Client: The target is prefoldin subunit 2 from Bacillariophyta: MATTAVPQAVAQKYRELTQDCQQLMSKIAELETDRNEHKLVEETLEPLDPDRRAFRLVGGVLVERTVKEVLPSVRTNRENMEKVIGNLTERLNTKQKETAEFRKKHNLVEGKDPRT

The starting nanobody, numbered sequentially, is: DVQLVESGGGSVQAGGSLRLSCAASGKTSTIKIMGWFRQAPGKEREGVAAGNRYLDETYYADSVKGRFTVSLDNAENTVYLQMNSLKPEDTALYYCAASTWFSDDPLDPAGYAYWGQGTQVTVSS

In silico complex, binder last:
Amino acid sequence: MATTAVPQAVAQKYRELTQDCQQLMSKIAELETDRNEHKLVEETLEPLDPDRRAFRLVGGVLVERTVKEVLPSVRTNRENMEKVIGNLTERLNTKQKETAEFRKKHNLVEGKDPRT
Amino acid sequence: DVQLVESGGGSVQAGGSLRLSCAASGKTSTIKIMGWFRQAPGKEREGVAAGNRYLDETYYADSVKGRFTVSLDNAENTVYLQMNSLKPEDTALYYCAASTWFSDDPLDPAGYAYWGQGTQVTVSS
């Protein structure tokens, strides 16, 4: 008995915890990409004449607008994405601590499926 | 892109309940907010309820607060609208909508790029 098999309930919980972390990290990375794209559009539009023609994507369709129509909405969406990223980052930090505590409690190896 | 299919509409007497469903398909990972809108004859389309897919936050028009509940099933890419204590003024064509943005006002139809065909809800006295 050099190695004791991990109970199925413990293995399942650990898999759930690690999957939750991975999903949060993936969501954060996806939103950071979208946020950076919005920031680039915002920086491009900011010095332009407010009446200058600008296009906005609405569901994959370009809609002709002006800078003064587009810039506030792009800025607001970027700001809202930053709030969501912040919230998800807090959830990730909490879940990572929970996962680390669960791993210590059950003597698990980081990043490994306990059933292999 | 995203396709939305509503179901669950129908006729009910005042005080009754209905549950609407909207299944999303296609590039559903791009969806950030799902919402329910309605349009009665002779009126403009108005926001009813919406849910933030990332934060699990919900938003309601004042006229439906306490009676309607929006919920999201992210695993099934489905949004629901539970409508209780229905009134004749709730009679409308109900639309499901999806947004790829986190707009200021989840009940503003201008923030939504994808729309279902609508499902009729009729509430009789």
């Amino acid at each position: 008995m050099a190695t004791t098999a991990v109970p199925q309930a413990v293995a399942q919980k650990y898999r759930e915890l690690t999957q939750d972390c991975q999903q949060l990290m993936s969501k954060i990375a996806e939103l950071e990409t979208d946020r950076n794209e919005h920031k680039l559009v915002e920086e491009t539009l900011e010095p332009l004449d407010p009446d200058r023609r600008a296009f906005r994507l609405v569901g994959g369709v370009l809609v002709e607008r002006t800078v003064k129509e587009v810039l506030p909405s792009v800025r607001t969406n970027r700001e809202n994405m930053e709030k969501v990223i912040g919230n998800l980052t807090e959830r990730l930090n909490t879940k990572q601590k929970e996962t680390a505590e669960f791993r210590k409690k059950h003597n698990l190896v980081e990043g490994k499926d306990p059933r292999t | 892109d995203v396709q939305l299919v509503e179901s669950g509409g129908g006729s009910v007497q005042a005080g009754g309940s209905l549950r609407l469903s909207c299944a999303a398909s296609g590039k559903t990972s791009t969806i950030k907010i799902m919402g329910w809108f309605r349009q009665a004859p002779g009126k403009e389309r108005e926001g009813v309820a919406a849910g933030n897919r990332y934060l699990d936050e919900t938003y309601y028009a004042d006229s439906v607060k306490g009676r309607f509940t929006v919920s999201l099933d992210n695993a099934e890419n489905t949004v629901y609208l539970q409508m209780n204590s229905l009134k004749p003024e709730d009679t409308a064509l109900y639309y499901c909508a999806a947004s790829t943005w986190f707009s200021d006002d989840p009940l503003d139809p201008a923030g939504y790029a994808y729309w279902g065909q609508g499902t009729q809800v009729t509430v009789s006295s």

Consultant: Every structure and effect on binding discussed here is computed, not measured.

Client: The first candidate is K32A+F102Y. Binder Lys32 in CDR1 touches target Leu31 and forms a salt bridge with Asp34. Binder Phe102 in CDR3 rests against target Leu31, Met81 and Val84, with backbone hydrogen bonds to Asn77 and Asn80. What happens?

Consultant: The pair is predicted to impair binding severely, and no reliable pose emerges. Losing a charge pair or pushing a hydroxyl into a hydrophobic patch could each be responsible.

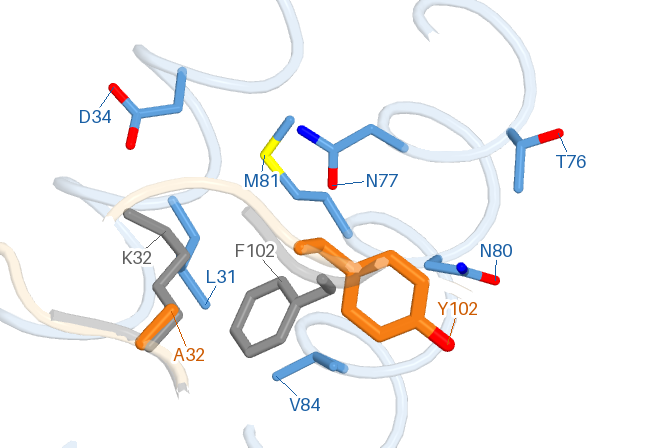
F102Y+K32A is overlaid on the earlier pose near target Leu31, Asp34 and Met81, with old side chains gray, new ones orange and target residues blue. Dashes in these pictures mark polar contacts in a single prediction; the description keeps to bonds found in a majority of the models.

Client: What about W101K+F102W+D104H? Flanking Phe102, binder Trp101 contacts target Arg56, Ser73, Val74 and Asn77, while binder Asp104 touches target Thr76 and hydrogen-bonds to Asn80.

Consultant: This is computed to be highly unfavorable. The binder cannot be placed with confidence. Tryptophan may be too bulky for the Phe102 site, but three simultaneous substitutions obscure the cause.

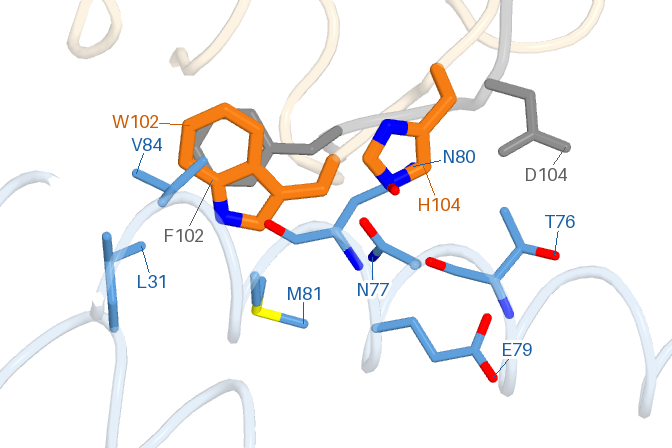
F102W+D104H is laid onto the earlier pose beside target Leu31, Asn80 and Met81.

Client: And D56T+D104E? Binder Asp56 in CDR2 only grazes target Arg91, and binder Asp104 has its bond to target Asn80.

Consultant: These are expected to reduce affinity, and the pose is uncertain. Glutamate keeps the charge, but its extra carbon might misalign that hydrogen bond.

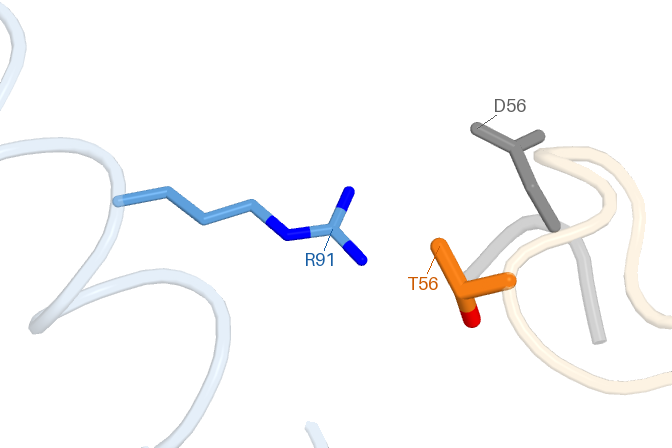
D56T is superimposed on the earlier pose near target Arg91.

Client: Y54W+F102I changes Phe102 along with binder Tyr54, which lies in CDR2 against target Lys27, Leu31 and Val84, with a backbone hydrogen bond to Arg91. How does it fare?

Consultant: It is predicted to impair binding greatly, leaving no trustworthy pose. Both original rings meet target Leu31 and Val84, so enlarging one and exchanging the other for a branched chain may spoil a shared fit.

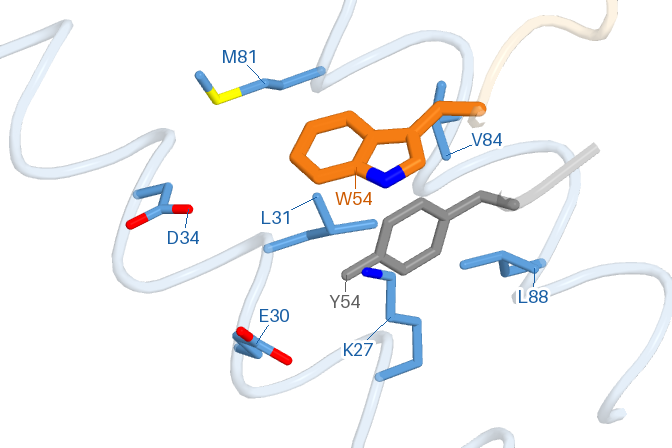
Y54W is shown with target Lys27, Leu31 and Val84.

Client: What does I33Y do? Binder Ile33, in CDR1, has no persistent contact with the target.

Consultant: It is predicted to improve binding, and this candidate becomes the reference. Tyr33 makes no lasting contact either, so contacts do not explain the gain. The larger side chain might help support the binding loops.

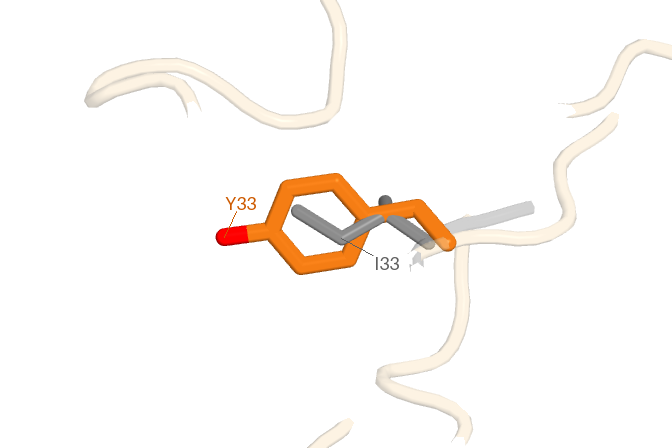
I33Y is shown with no target residue close enough to draw.

Client: Next is Y54F+D108S. Binder Tyr54 now touches target Lys27, Leu31, Val84 and Leu88 and hydrogen-bonds to Glu30. Binder Asp108, in CDR3, has no stable target partner.

Consultant: The pair is computed to be about neutral, so the reference stays. Phe54 packs against target Lys27, Glu30, Leu31 and Leu88, with a backbone hydrogen bond to Lys27. Gains elsewhere, including a salt bridge from binder Asp56 to target Lys27, may offset the missing hydroxyl.

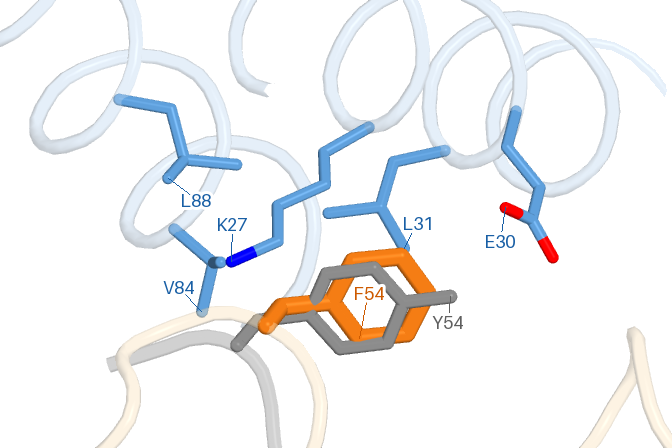
Y54F appears among target Lys27, Glu30, Leu31 and Leu88.

Client: How about L55P+F102T+D104N? Binder Leu55 in CDR2 lies against target Val84, Asn87 and Leu88. Binder Phe102 covers its hydrophobic patch, and Asp104 bonds to target Asn80.

Consultant: It is expected to reduce affinity sharply, and no dependable pose results. Proline could distort CDR2, and small, polar threonine probably replaces a phenyl ring poorly, though neither effect is isolated.

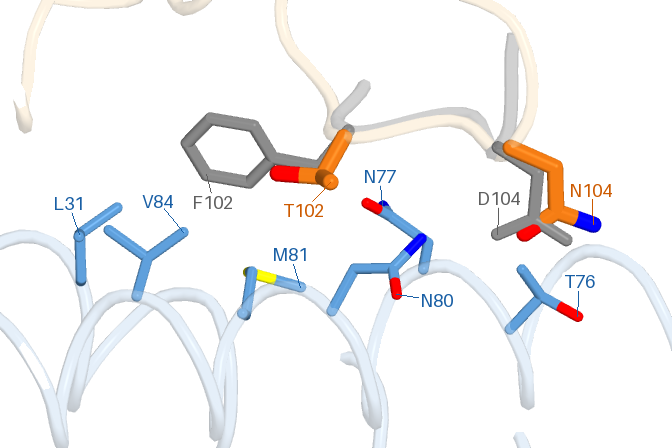
F102T+D104N is overlaid on the earlier pose near target Asn80, Met81 and Val84.

Client: And S103D+D104G, in CDR3? Binder Ser103 brushes target Asn80, the hydrogen-bond partner of binder Asp104.

Consultant: This is computed to be unfavorable. Asp103 only skims target Thr76 and Asn80, and Gly104 holds no contact. The lost bond or a floppier loop may outweigh the extra packing gained by binder Lys32 and Phe102.

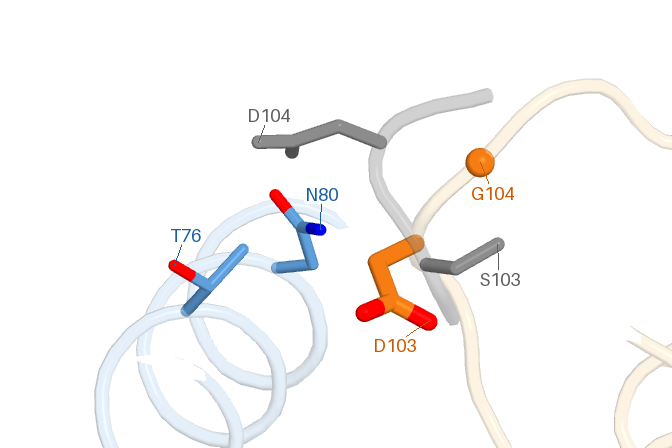
S103D+D104G is shown beside target Thr76 and Asn80.

Client: Y54P+L55K+A113V replaces binder Tyr54 and Leu55, both touching target Val84 and Leu88, plus CDR3 Ala113, which grazes target Gly59. What follows?

Consultant: It is predicted to impair binding drastically, with no credible placement. Removing a ring, constraining the backbone and bringing a charge to a hydrophobic surface could all contribute.

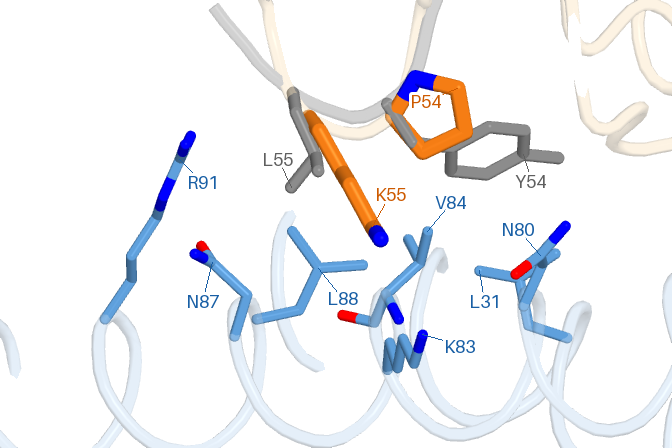
Y54P+L55K is laid onto the earlier pose near target Leu31, Val84 and Leu88.

Client: What about Y54F+F102L? Both original binder rings contact target Leu31 and Val84, and the tyrosine bonds to target Glu30.

Consultant: This is expected to reduce affinity. Phe54 touches target Lys27, Glu30 and Leu31, while Leu102 keeps target Met81 and Val84 but misses Leu31. Since Y54F is tolerated alongside D108S, the smaller side chain at 102 is the likelier cause.

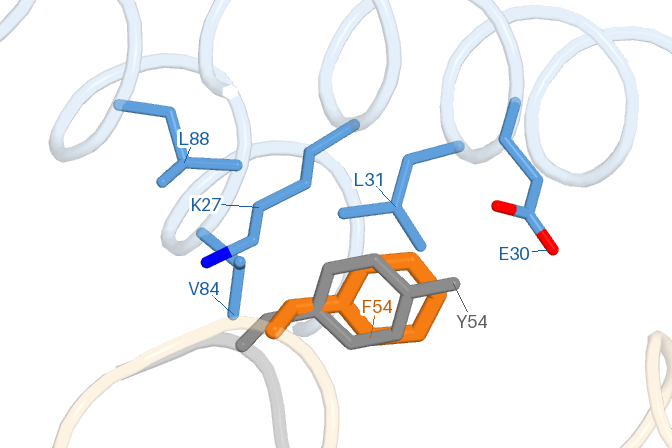
Y54F is drawn with target Lys27, Glu30 and Leu31.

Client: T30R+T100L changes binder threonines in CDR1 and CDR3, neither in regular contact with the target. What is the result?

Consultant: It is computed to be favorable, and both substitutions join I33Y in the reference. Arg30 forms salt bridges with target Asp34 and Glu37, while Leu100 finds no steady partner. Elsewhere, some contacts form and others lapse, including those of binder Trp101 with target Ser73 and Val74. Reaching the acidic patch with a long, positive side chain plausibly helps, although Leu100 may contribute indirectly.

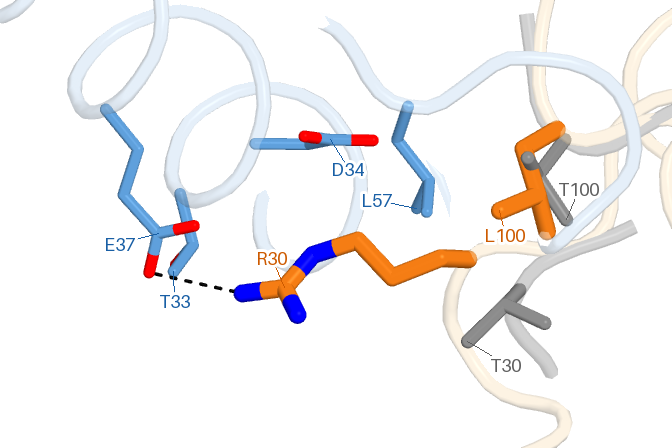
T30R+T100L is shown with target Asp34, Glu37 and Leu57.

Client: And Y112D alone? Binder Tyr112, in CDR3, has no sustained target contact.

Consultant: It is predicted to impair binding severely. Asp112 gains a salt bridge to target Arg56, but the pose shifts. Binder Tyr54 loses its hydrogen bonds to target Lys27 and Glu30, and binder Leu55 leaves target Leu88. The tyrosine may brace CDR3, or the new charge pair may pull the binder out of position.

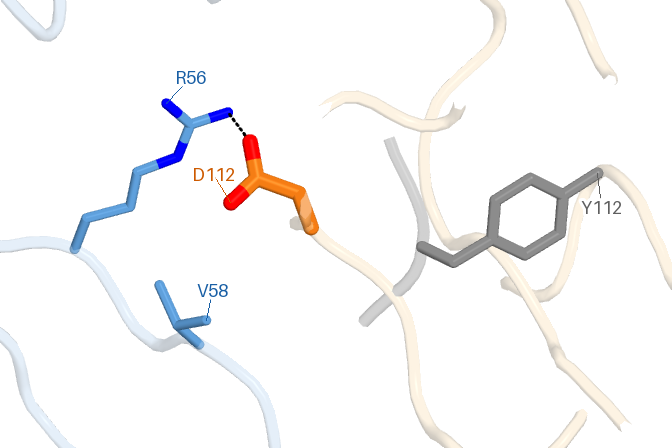
Y112D appears near target Arg56 and Val58, with the old binder laid onto the new pose.

Client: Next is R53A+D56G+S103T. In CDR2, binder Arg53 and Asp56 form salt bridges with target Glu30 and Lys27, respectively. Binder Ser103 now lacks a consistent contact.

Consultant: Affinity is expected to stay about the same, and the reference is kept. Both bridges disappear, while Ala53 grazes target Lys27 and Thr103 grazes target Asn80. Binder Trp101 and Phe102 regain earlier contacts, which may compensate, or those bridges may simply be worth little.

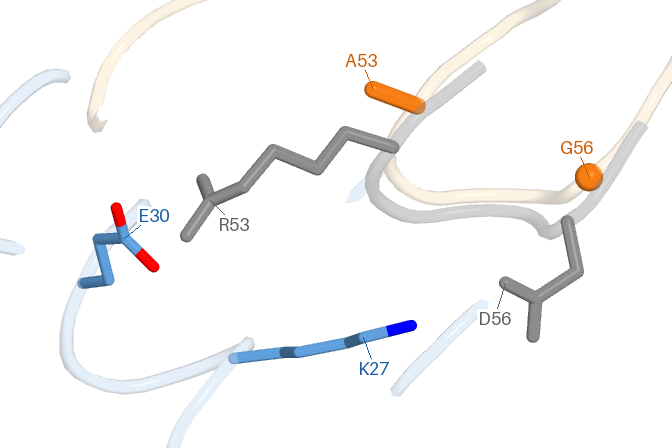
R53A+D56G is shown beside target Lys27 and Glu30.

Client: What of L100A+Y112W? Neither of these CDR3 residues steadily touches the target in the reference.

Consultant: The pair is computed to be unfavorable. Ala100 just reaches target Asn77, Trp112 has no lasting partner, and binder Trp101 and Phe102 recover contacts. That does not explain the loss, which might arise from packing within the loop.

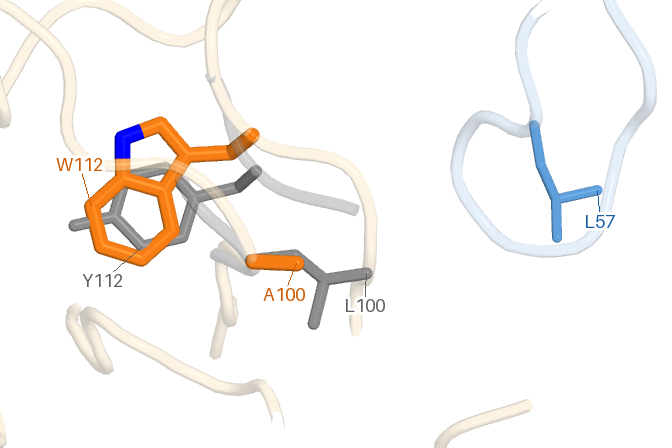
L100A+Y112W is drawn with target Leu57.

Client: And S29R+R30H+L100F? Binder Ser29 in CDR1 brushes target Glu30, binder Arg30 pairs with target Asp34 and Glu37, and binder Leu100 has no firm contact.

Consultant: This is expected to reduce affinity. His30 loses both salt bridges, Arg29 only skims target Glu30, Thr33 and Asp34, and Phe100 gains no stable contact. Histidine is shorter than arginine and mostly uncharged, and a positive charge next door apparently cannot stand in.

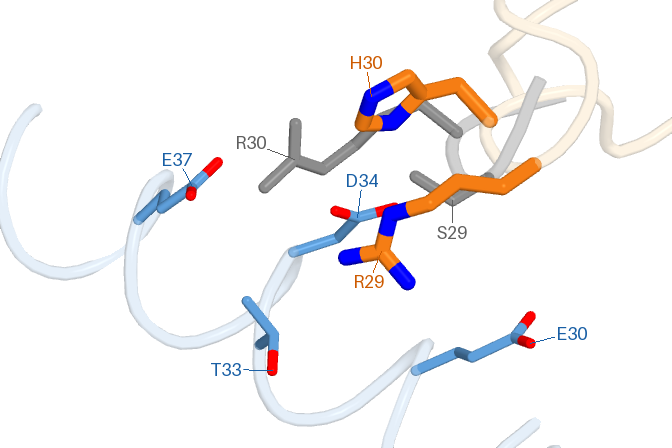
R30H+S29R appears with target Glu30, Thr33, Asp34 and Glu37.

Client: What does S103T do by itself, given that binder Ser103 has no regular target partner?

Consultant: It is predicted to leave binding essentially unchanged and is not carried forward. Thr103 also makes no persistent contact, so the added methyl group seems to matter little.

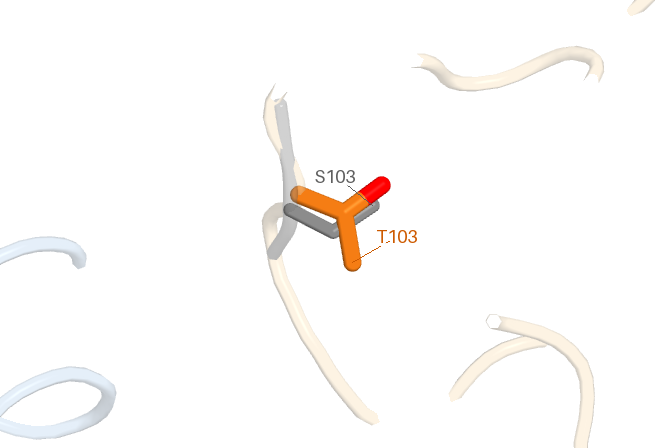
S103T is shown with no target residue within drawing range.

Client: How about S29N+R30K+W101Q? Binder Ser29 grazes target Glu30, binder Arg30 bridges to target Asp34 and Glu37, and binder Trp101 now rests against target His38 and Asn77.

Consultant: This is expected to enhance affinity, and all three substitutions enter the reference. Asn29 packs against target Glu30. Lys30 touches target Asp34 and keeps the Glu37 salt bridge, while Gln101 retains target Asn77. Preserving the charge while placing amides against polar residues may suit this surface, but no single substitution can take the credit.

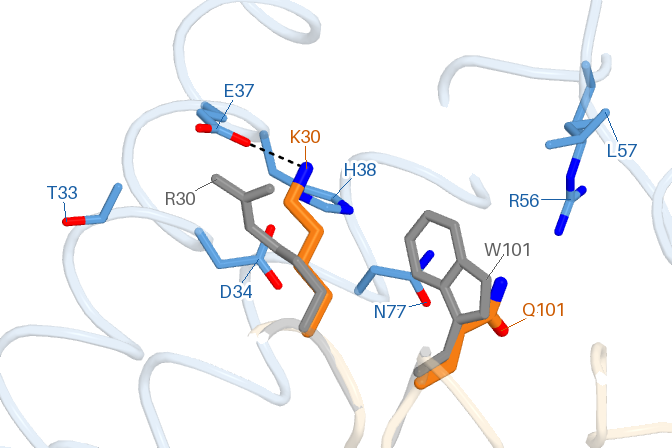
R30K+W101Q is shown with target Asp34, Glu37, His38 and Asn77.

Client: And Y54F alone? Binder Tyr54 contacts target Lys27, Leu31 and Leu88, with a hydrogen bond to Glu30 and a backbone one to Lys27.

Consultant: It is computed to be roughly neutral, so tyrosine stays. Phe54 keeps the packing and backbone bond, and touches target Glu30 without bonding to it. Binder Asn29 loses its contact with that glutamate. The ring appears to matter more than the hydroxyl.

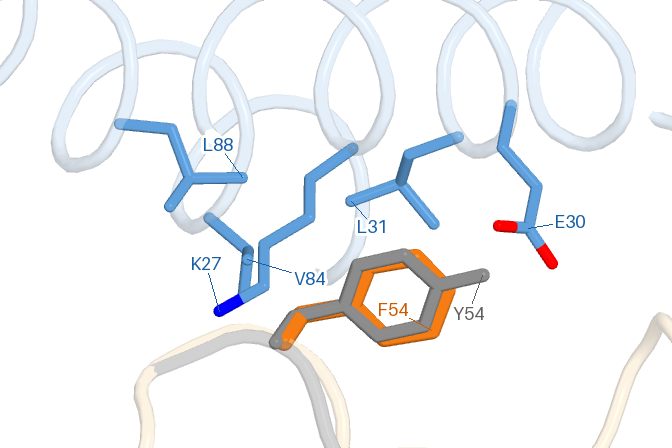
Y54F is pictured among target Lys27, Glu30, Leu31 and Leu88.

Client: Which design comes out best overall?

Consultant: The one carrying S29N+T30K+I33Y+T100L+W101Q. It is predicted to improve binding greatly over the start, with moderate confidence in the modelled interface.

Its sequence is: DVQLVESGGGSVQAGGSLRLSCAASGKTNKIKYMGWFRQAPGKEREGVAAGNRYLDETYYADSVKGRFTVSLDNAENTVYLQMNSLKPEDTALYYCAASLQFSDDPLDPAGYAYWGQGTQVTVSS

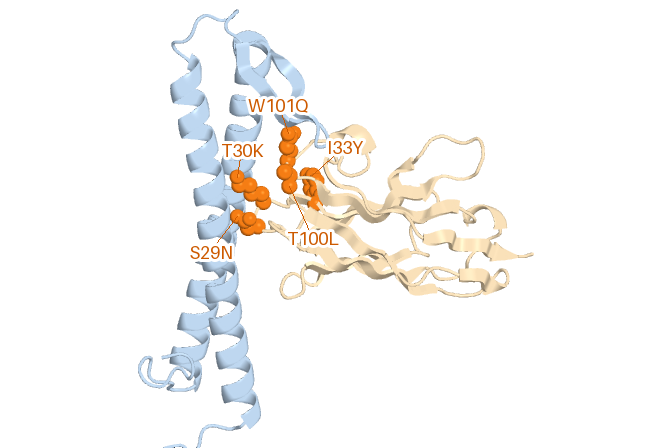
The whole final complex shows the target in pale blue and the binder in pale orange, with side chains that differ from the start as orange spheres.

Client: So what does this target want from a binder?

Consultant: The predictions favor hydrophobic cover for the helical surface formed by target Leu31, Met81, Val84 and Leu88. On the binder, that means phenylalanine at 102, tyrosine or phenylalanine at 54, and leucine at 55. Alongside, they favor positive charges facing target Asp34 and Glu37, supplied by binder Lys32 and lysine or arginine at 30. Binder position 101 accepts glutamine, and the salt bridges from 53 and 56 look dispensable. Tyrosines at binder positions 33 and 112 are favored despite lacking steady target contacts.

The predictions argue against aspartate at binder position 112, whose new salt bridge comes with a displaced pose. They also discourage proline at 54 or 55 and replacing binder Phe102 or Asp104, although that evidence comes entirely from combined substitutions.